A largely helical protein surface, with nonpolar side chains lying beside polar and charged ones, poses a chemical problem. A binder must fit its contours while compensating any polar group it cuts off from water. Here that surface belongs to a DUF3227 domain-containing protein from a Candidatus Bathyarchaeota archaeon, and the binder is a 123-residue nanobody.

Target sequence: MREIEVLKIMSQNILETLEMYASRDRQLFVKVVRRGLNETLGSAAAETLIYYLGGNEALHDPSIIVDKFRAVLGIGADTIFKHIIREMEKLKIIHFDE

Starting nanobody: EVQLVESGGGLVQPGGSLRLSCAASGFSFSKFNVSWVRQAPGKGLEWIGTILESGLTIYNPSLKSLVTISRDNSKNTLYLQMNSLRAEDTATYYCAAFRFRPGEGFYFIMSYWGQGTTVTVSS

This is the structural model for those sequences.
Amino acid sequence: MREIEVLKIMSQNILETLEMYASRDRQLFVKVVRRGLNETLGSAAAETLIYYLGGNEALHDPSIIVDKFRAVLGIGADTIFKHIIREMEKLKIIHFDE
Amino acid sequence: EVQLVESGGGLVQPGGSLRLSCAASGFSFSKFNVSWVRQAPGKGLEWIGTILESGLTIYNPSLKSLVTISRDNSKNTLYLQMNSLRAEDTATYYCAAFRFRPGEGFYFIMSYWGQGTTVTVSS
């Protein structure tokens, strides 16, 4: 029962959105993810989570971020992802690939 | 047998405070990350926060000022302190425990969930 609810939450299109931002500017993507974590969690918590996930190198790959955040935070990971996406939108104009 | 049992719910007036407990048994509680999650009537699941096995606590940013999560590994118990309760905090509150897979951890090993405890905030 609850397992079905977790699967529905995890079916969101978050990874595709993060991959789009990372492919446009990987260095900026990493900075915005780190900043978003610092702003939502505070610097101590954010740095500890980043260390737990594999350090700065883990932040370069959206698939690693999504998988590891979900493994550690469960459904709470999606709340953090939505915040990071909002920060990307505030700090960078989205460019559509055509 | 794995069990998570929430307690401490009930009727509380707006502005009040409440502490919920989650008693764990049947697994190595200290090795798990543990979360509080709630579900208001007719709504989806809302993550409240997670306390890692290290003791580091990560909160839903929209609830961060209203709640405090702690754990006591010697008692296999997770706690949720809620203050300044509002009608919109009426929900069933669940605890959930999960752990990072040993080795290459891109995998939900287990989600153990309690049955929930109901909090009603009403005058």
């Amino acid at each position: 029962m609850r397992e079905i609810e977790v699967l529905k939450i995890m079916s969101q299109n978050i990874l595709e959105t993060l991959e789009m931002y990372a492919s446009r500017d990987r260095q900026l993507f990493v900075k915005v993810v780190r900043r978003g974590l610092n702003e939502t969690l505070g610097s101590a918590a954010a740095e500890t989570l980043i260390y737990y996930l594999g350090g700065n190198e883990a932040l370069h790959d959206p698939s690693i971020i999504v998988d590891k955040f979900r493994a550690v935070l469960g459904i709470g990971a999606d709340t953090i992802f939505k915040h990071i996406i909002r920060e990307m939108e505030k700090l960078k104009i989205i460019h559509f690939d055509e | 047998e794995v069990q998570l049992v929430e307690s401490g719910g009930g009727l509380v007036q707006p502005g009040g405070s409440l502490r919920l407990s989650c008693a764990a048994s049947g697994f190595s509680f200290s090795k798990f990350n543990v979360s509080w999650v709630r579900q208001a009537p007719g709504k989806g699941l809302e993550w409240i926060g997670t306390i890692l096995e290290s003791g580091l606590t990560i909160y839903n940013p929209s609830l961060k000022s209203l709640v405090t999560i702690s754990r006591d590994n010697s008692k296999n118990t997770l706690y949720l302190q809620m203050n300044s309760l509002r009608a919109e905090d009426t929900a069933t509150y669940y605890c959930a425990a999960f752990r990072f897979r040993p080795g290459e951890g891109f995998y939900f090993i287990m989600s153990y969930w309690g049955q929930g405890t109901t909090v009603t905030v009403s005058s």

Every structure and outcome here is computed, and none comes from a laboratory measurement. Numbering runs sequentially along each chain and follows no antibody scheme. Each design makes one substitution in the parent sequence, meaning the best so far, and is compared with it.

Binder S54 sits in CDR2 and has no contacts to assign, since the starting nanobody cannot be reliably placed on the target. Say we engineer in S54->I. Gain, loss, or no real change in predicted binding?

Result: A large gain. The nanobody takes a defined position, with I54 against target Y52, probably because a sizeable nonpolar side chain suits that aromatic ring. This design becomes the parent sequence.

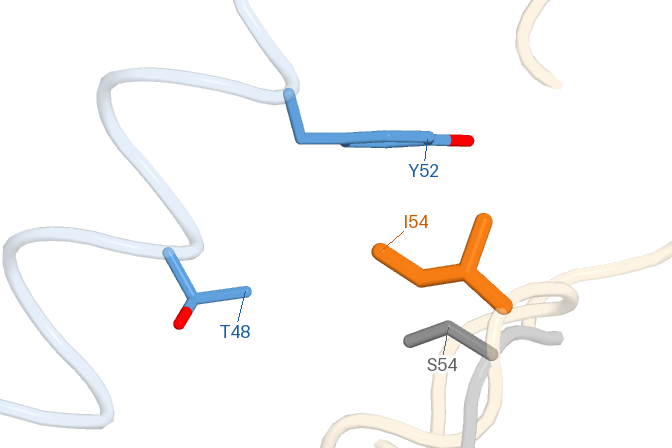
S54->I near target T48 and Y52, with the old side chain gray, the new one orange and target residues blue. Here and below, any dashes link polar atoms that lie close in one sampled model; a bond that most other predictions lack is treated as absent in the text.

Binder Y107, in CDR3, rests against target D67. Should we prioritize Y107->S when choosing binders to make?

Result: No particular reason to; predicted binding is about unchanged. Serine makes no lasting contact, and binder W47 and I109 lose touch with target I75 and A71 respectively. The tyrosine ring seems dispensable.

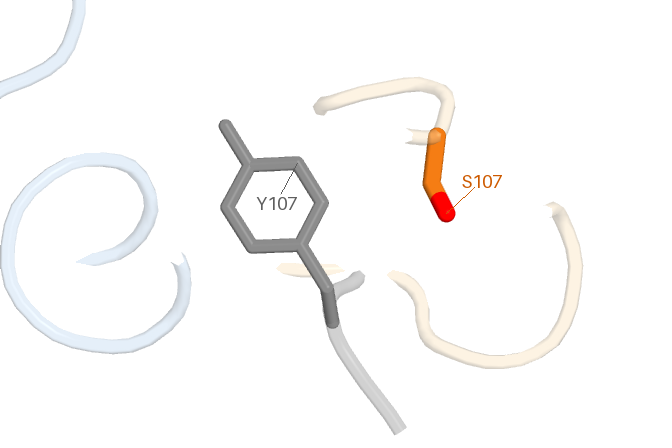
Y107->S, with the old binder laid onto the new pose and no target residue near enough to draw.

Binder T50, in CDR2, touches target L73. Does T50->I hurt or help modelled binding?

Result: Neither. Isoleucine also meets L73, while binder I58 loses that contact and binder K64 loses its hydrogen bond to the backbone of target L41. Extra hydrophobicity here apparently brings no net benefit.

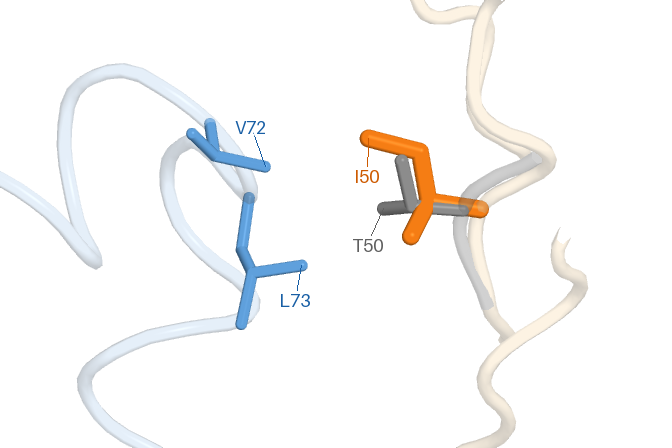
T50->I beside target V72 and L73.

Suppose I54->E replaces the CDR2 isoleucine lying against target Y52. Is the nanobody predicted to become a poorer binder?

Result: Yes, a far poorer one, with no dependable placement on the target. A charged carboxylate probably cannot supply the nonpolar contact that isoleucine offers the ring.

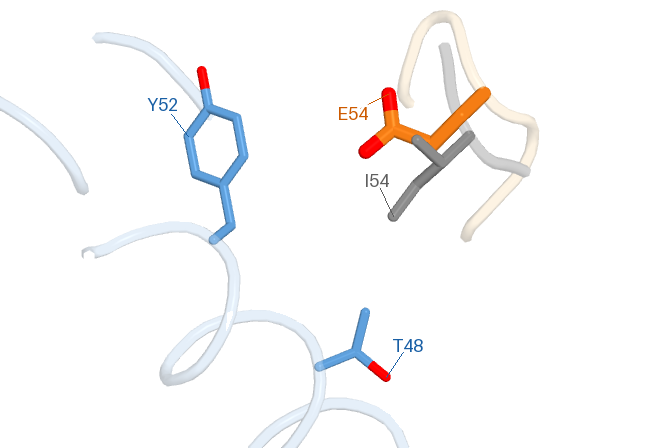
I54->E beside target T48 and Y52.

I54->V shortens that same partner of target Y52 by one carbon. Is this variant a stronger or a weaker candidate?

Result: Much weaker, the prediction suggests. Valine still reaches Y52, but binder E53 loses its hydrogen bond to that tyrosine, and binder L56 leaves target A45 and L49. Position 54 seems to need sufficient size as well as nonpolar character.

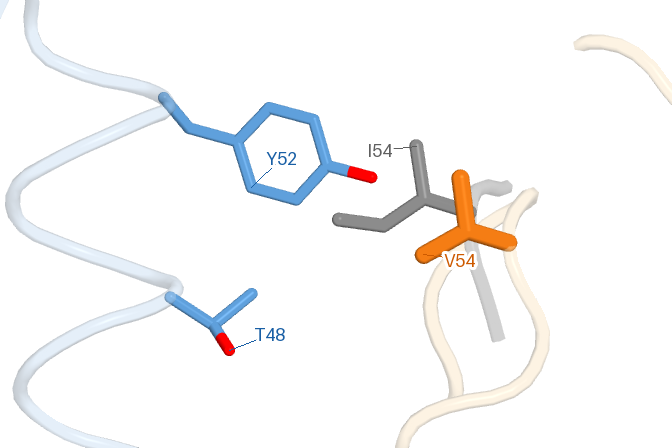
I54->V with target T48 and Y52.

Y107->L puts an aliphatic side chain where the CDR3 tyrosine meets target D67. Is the variant predicted to bind more strongly or more weakly than the parent sequence?

Result: Neither; it is about on par. Leucine, like serine, finds no consistent contact, suggesting that touching D67 contributes little.

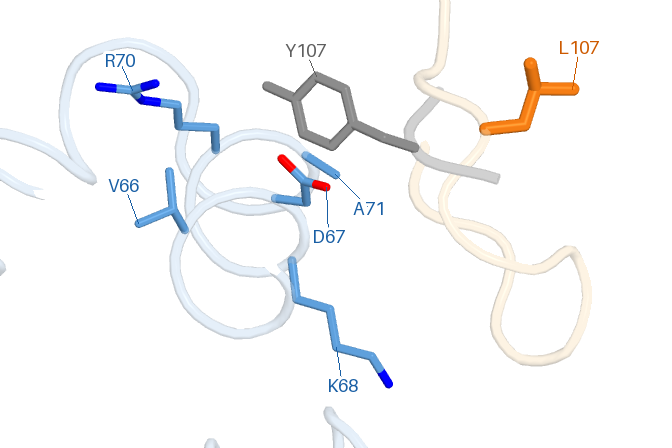
Y107->L near target V66, D67, K68, R70 and A71.

Binder E53, in CDR2, hydrogen-bonds to target Y52. Say we introduce E53->F. Does computed binding show a gain, a loss, or no real change?

Result: A loss. Phenylalanine only grazes the tyrosine, and binder L52 loses its contact with it too. Giving up the hydrogen bond is a likely cost.

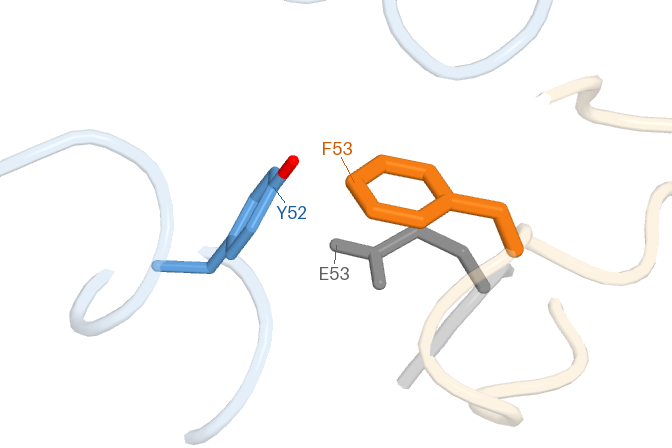
E53->F beside target Y52.

Binder L56, in CDR2, nestles against target A45, T48 and L49. Does L56->I deserve priority?

Result: No; predicted binding falls. Isoleucine keeps only the T48 contact. The two side chains are isomers, so shape is the probable cause: branching nearer the backbone seems to fit this helix less well.

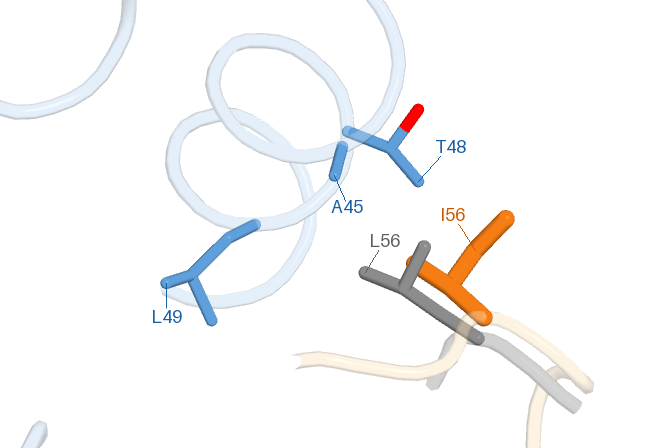
L56->I with target A45, T48 and L49.

Binder N33, in CDR1, lightly brushes target Y52, A71 and V72. Is N33->M expected to hurt or help binding?

Result: It hurts greatly, and no reliable complex is predicted. Such faint contacts do not explain so large an effect, though the longer methionine may lack room.

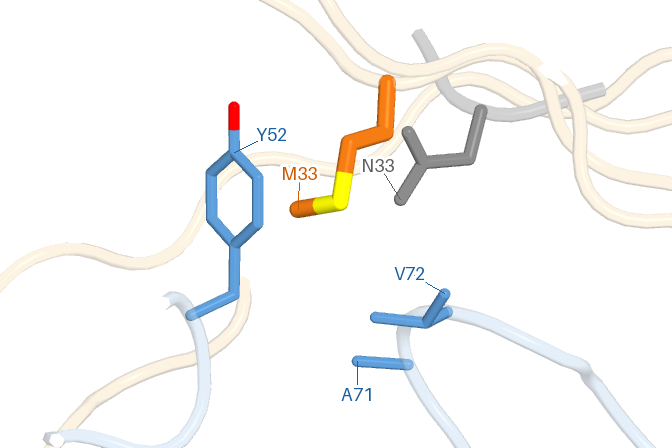
N33->M among target Y52, A71 and V72.

Suppose L56->D puts a carboxylate where the CDR2 leucine meets target A45, T48 and L49. Does predicted binding become poorer?

Result: Yes, far poorer, and the nanobody no longer docks convincingly. Burying a charge against this mostly nonpolar patch is probably costly.

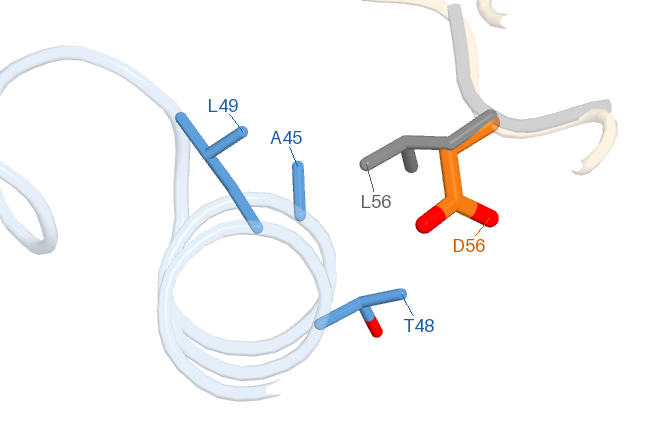
L56->D, laid onto the earlier design's pose, with target A45, T48 and L49.

L56->N offers those same three target residues a neutral amide in place of leucine. Does that make a stronger or a weaker candidate?

Result: Much weaker, by prediction. Asparagine touches only T48, and binder P61 parts from target I80. Charge is evidently not the whole problem, as position 56 seems to need both leucine's shape and its hydrophobicity.

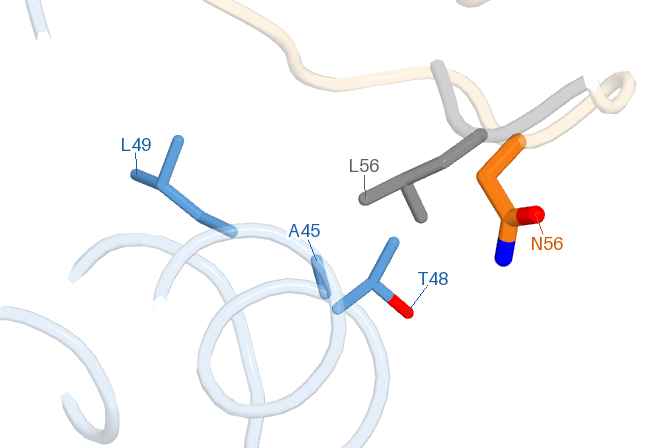
L56->N with target A45, T48 and L49.

Binder R99, in CDR3, has no persistent contact with the target. Is R99->I modelled as a stronger or weaker binder than the parent sequence?

Result: Neither; the two are roughly level. Isoleucine does not engage the target either, which probably explains why removing the charge matters little.

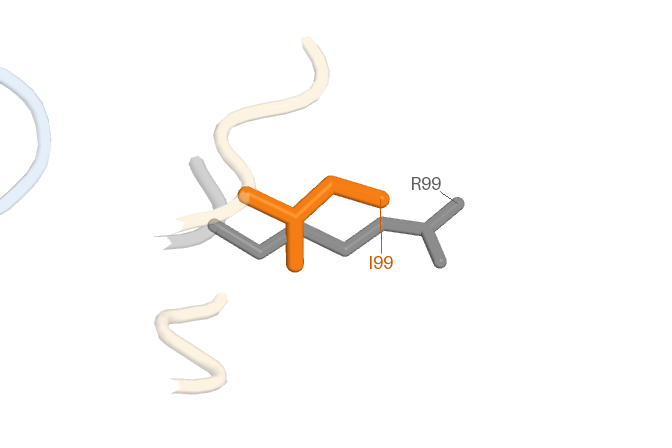
R99->I, with no target residue close enough to draw.

Say we engineer T50->E into CDR2, where threonine leans on target L73. Gain, loss, or no real change in expected binding?

Result: No real change. Glutamate keeps the L73 contact, perhaps through its methylene groups. With threonine, isoleucine and glutamate faring alike, this position appears tolerant.

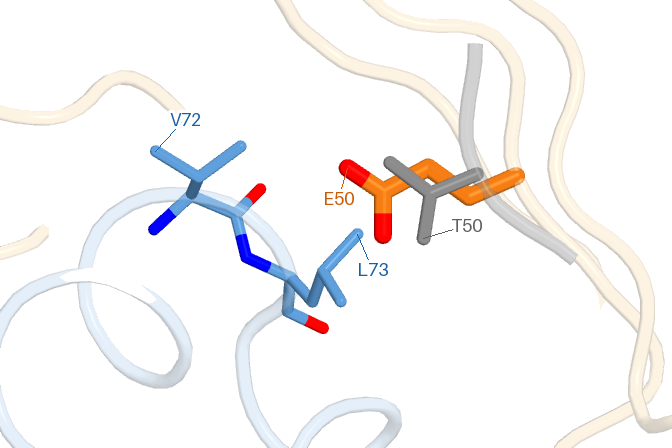
T50->E beside target V72 and L73.

Binder I58, in CDR2, lies against target L41 and L73. Should I58->Y be a priority to make?

Result: No; predicted binding falls sharply. Tyrosine touches target L41, A45, L49 and L73 and hydrogen-bonds to the A45 backbone, while binder T50 gains a bond to the L73 backbone. But the nanobody shifts, separating binder L56 from target A45 and L49, and binder P61 from target I80. The bulky ring seems to win its contacts at the expense of the wider fit.

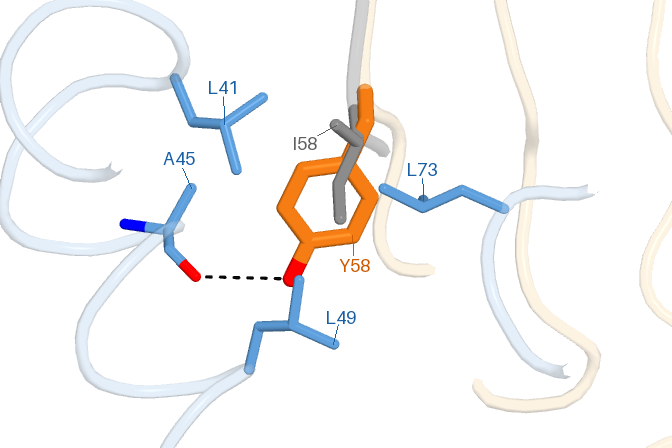
I58->Y among target L41, A45, L49 and L73.

Binder F98, in CDR3, sits against target G74. Does F98->R hurt or help predicted binding?

Result: It helps. Arginine keeps the G74 contact and hydrogen-bonds to the backbone of target R70 and A71. Binder N33 gains a hydrogen bond to target Y52, although binder L52 leaves target V72 and binder K64 loses its bond to the target L41 backbone. Carbonyls near a helix end plausibly suit a positively charged donor. This design, carrying I54 and R98, becomes the parent sequence.

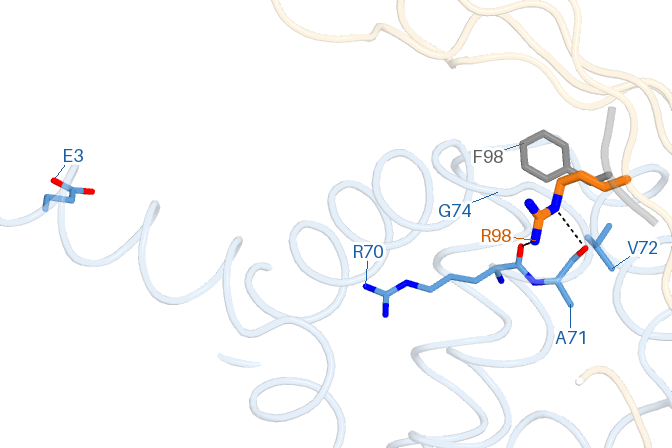
F98->R with target E3, R70, A71, V72 and G74.

Binder L52, in CDR2, presses against target Y52. Suppose L52->A is present. Is a poorer binder expected?

Result: Yes, a much poorer one. Alanine only skims target V72. Binder N33 trades its hydrogen bond to target Y52 for contact with V72, and binder I58 loses target L49. Leucine's bulk probably both covers the tyrosine and supports neighboring contacts.

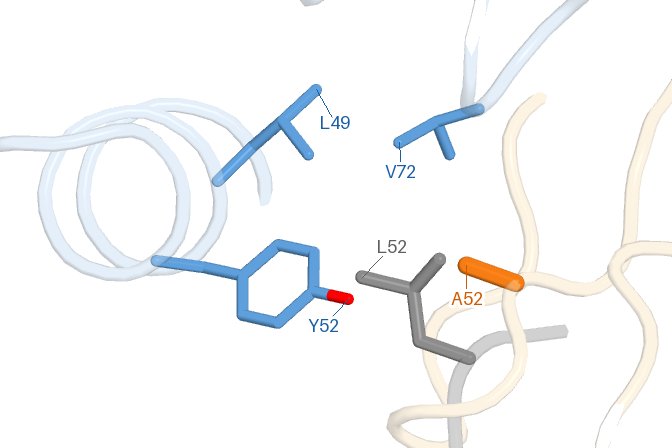
Binder L52->A near target L49, Y52 and V72.

In the current parent sequence, CDR3 residue Y107 only just reaches target D67. Is Y107->F a stronger or a weaker candidate?

Result: Neither; predicted binding seems equivalent. Phenylalanine settles against target D67 and K68, but contacts from this position again appear to count for little.

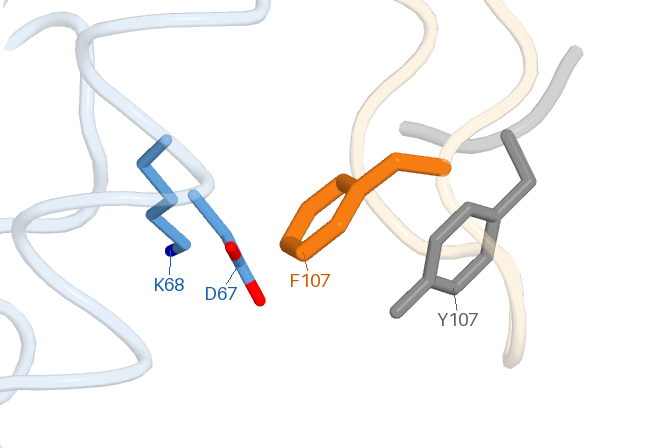
Y107->F beside target D67 and K68.

Binder R98, in CDR3, bonds to the backbone of target R70 and A71 and touches G74. Is R98->E predicted to be a stronger or weaker binder than the parent sequence?

Result: Weaker. Glutamate makes only glancing contact with all three. Binder L52 and K64 regain their contacts with target V72 and L41, but binder N33 loses its bond to target Y52. A carboxylate cannot donate hydrogen bonds to carbonyls, which likely explains the drop.

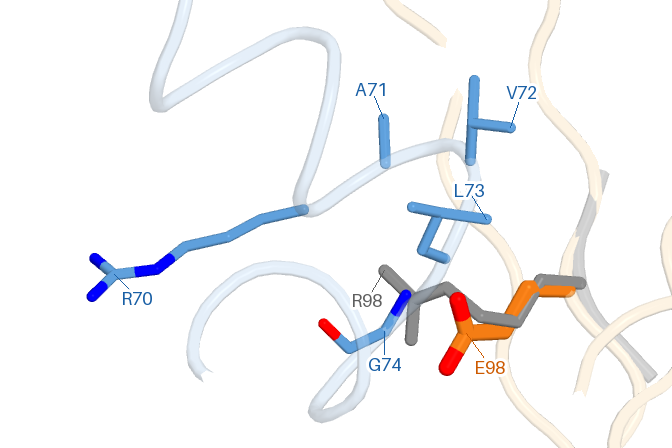
R98->E with target R70, A71, V72, L73 and G74.

Binder E53, in CDR2, both hydrogen-bonds to target Y52 and rests against it. Say we introduce E53->W. Gain, loss, or no real change in modelled binding?

Result: A loss. Tryptophan contacts target L49 and Y52, and binder P102 also reaches that tyrosine. However, binder L52 and I54 leave it for target L49 and T48 respectively, and the hydrogen bonds from binder positions 33 and 53 disappear. As with phenylalanine, an aromatic ring seems to disrupt the arrangement around target Y52.

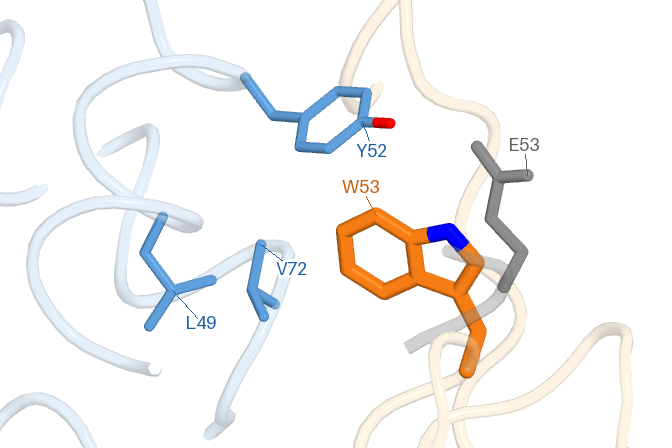
E53->W near target L49, Y52 and V72.

The best design overall combines S54->I and F98->R. It has a confidently modelled interface and is predicted to bind far better than the start.

Final sequence: EVQLVESGGGLVQPGGSLRLSCAASGFSFSKFNVSWVRQAPGKGLEWIGTILEIGLTIYNPSLKSLVTISRDNSKNTLYLQMNSLRAEDTATYYCAARRFRPGEGFYFIMSYWGQGTTVTVSS

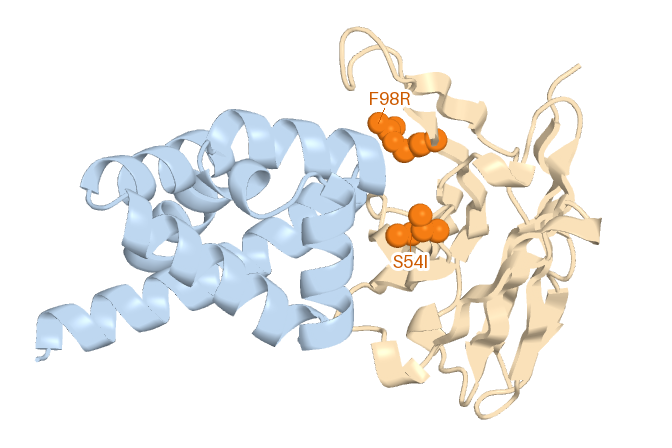
The whole final complex, with the target pale blue, the binder pale orange and side chains that differ from the start as orange spheres.

The predictions favor a binder that surrounds target Y52 with both nonpolar contacts and hydrogen bonds. Binder L52, I54 and F100 supply the former, and N33 and E53 the latter. Nearby, they favor leucine at binder position 56 against target A45, T48 and L49, and isoleucine at 58 against target L41 and L49. At binder position 98 they favor arginine, donating hydrogen bonds to the backbone of target R70 and A71.

Binder framework residues V37, L45, W47 and P61 cover the target helix from I75 to H83, and binder I109 meets target A71, though these positions, like F100, are untested by substitution. Binder positions 50, 99 and 107 accept the replacements tried without clear benefit.

The predictions argue against smaller side chains at binder positions 52 and 54, polar or charged ones at 54 and 56, isoleucine at 56, aromatic rings at 53 and 58, methionine at 33 and a negative charge at 98. Throughout, they favor a side chain that fits alongside its neighbors over one that adds contacts by displacing them.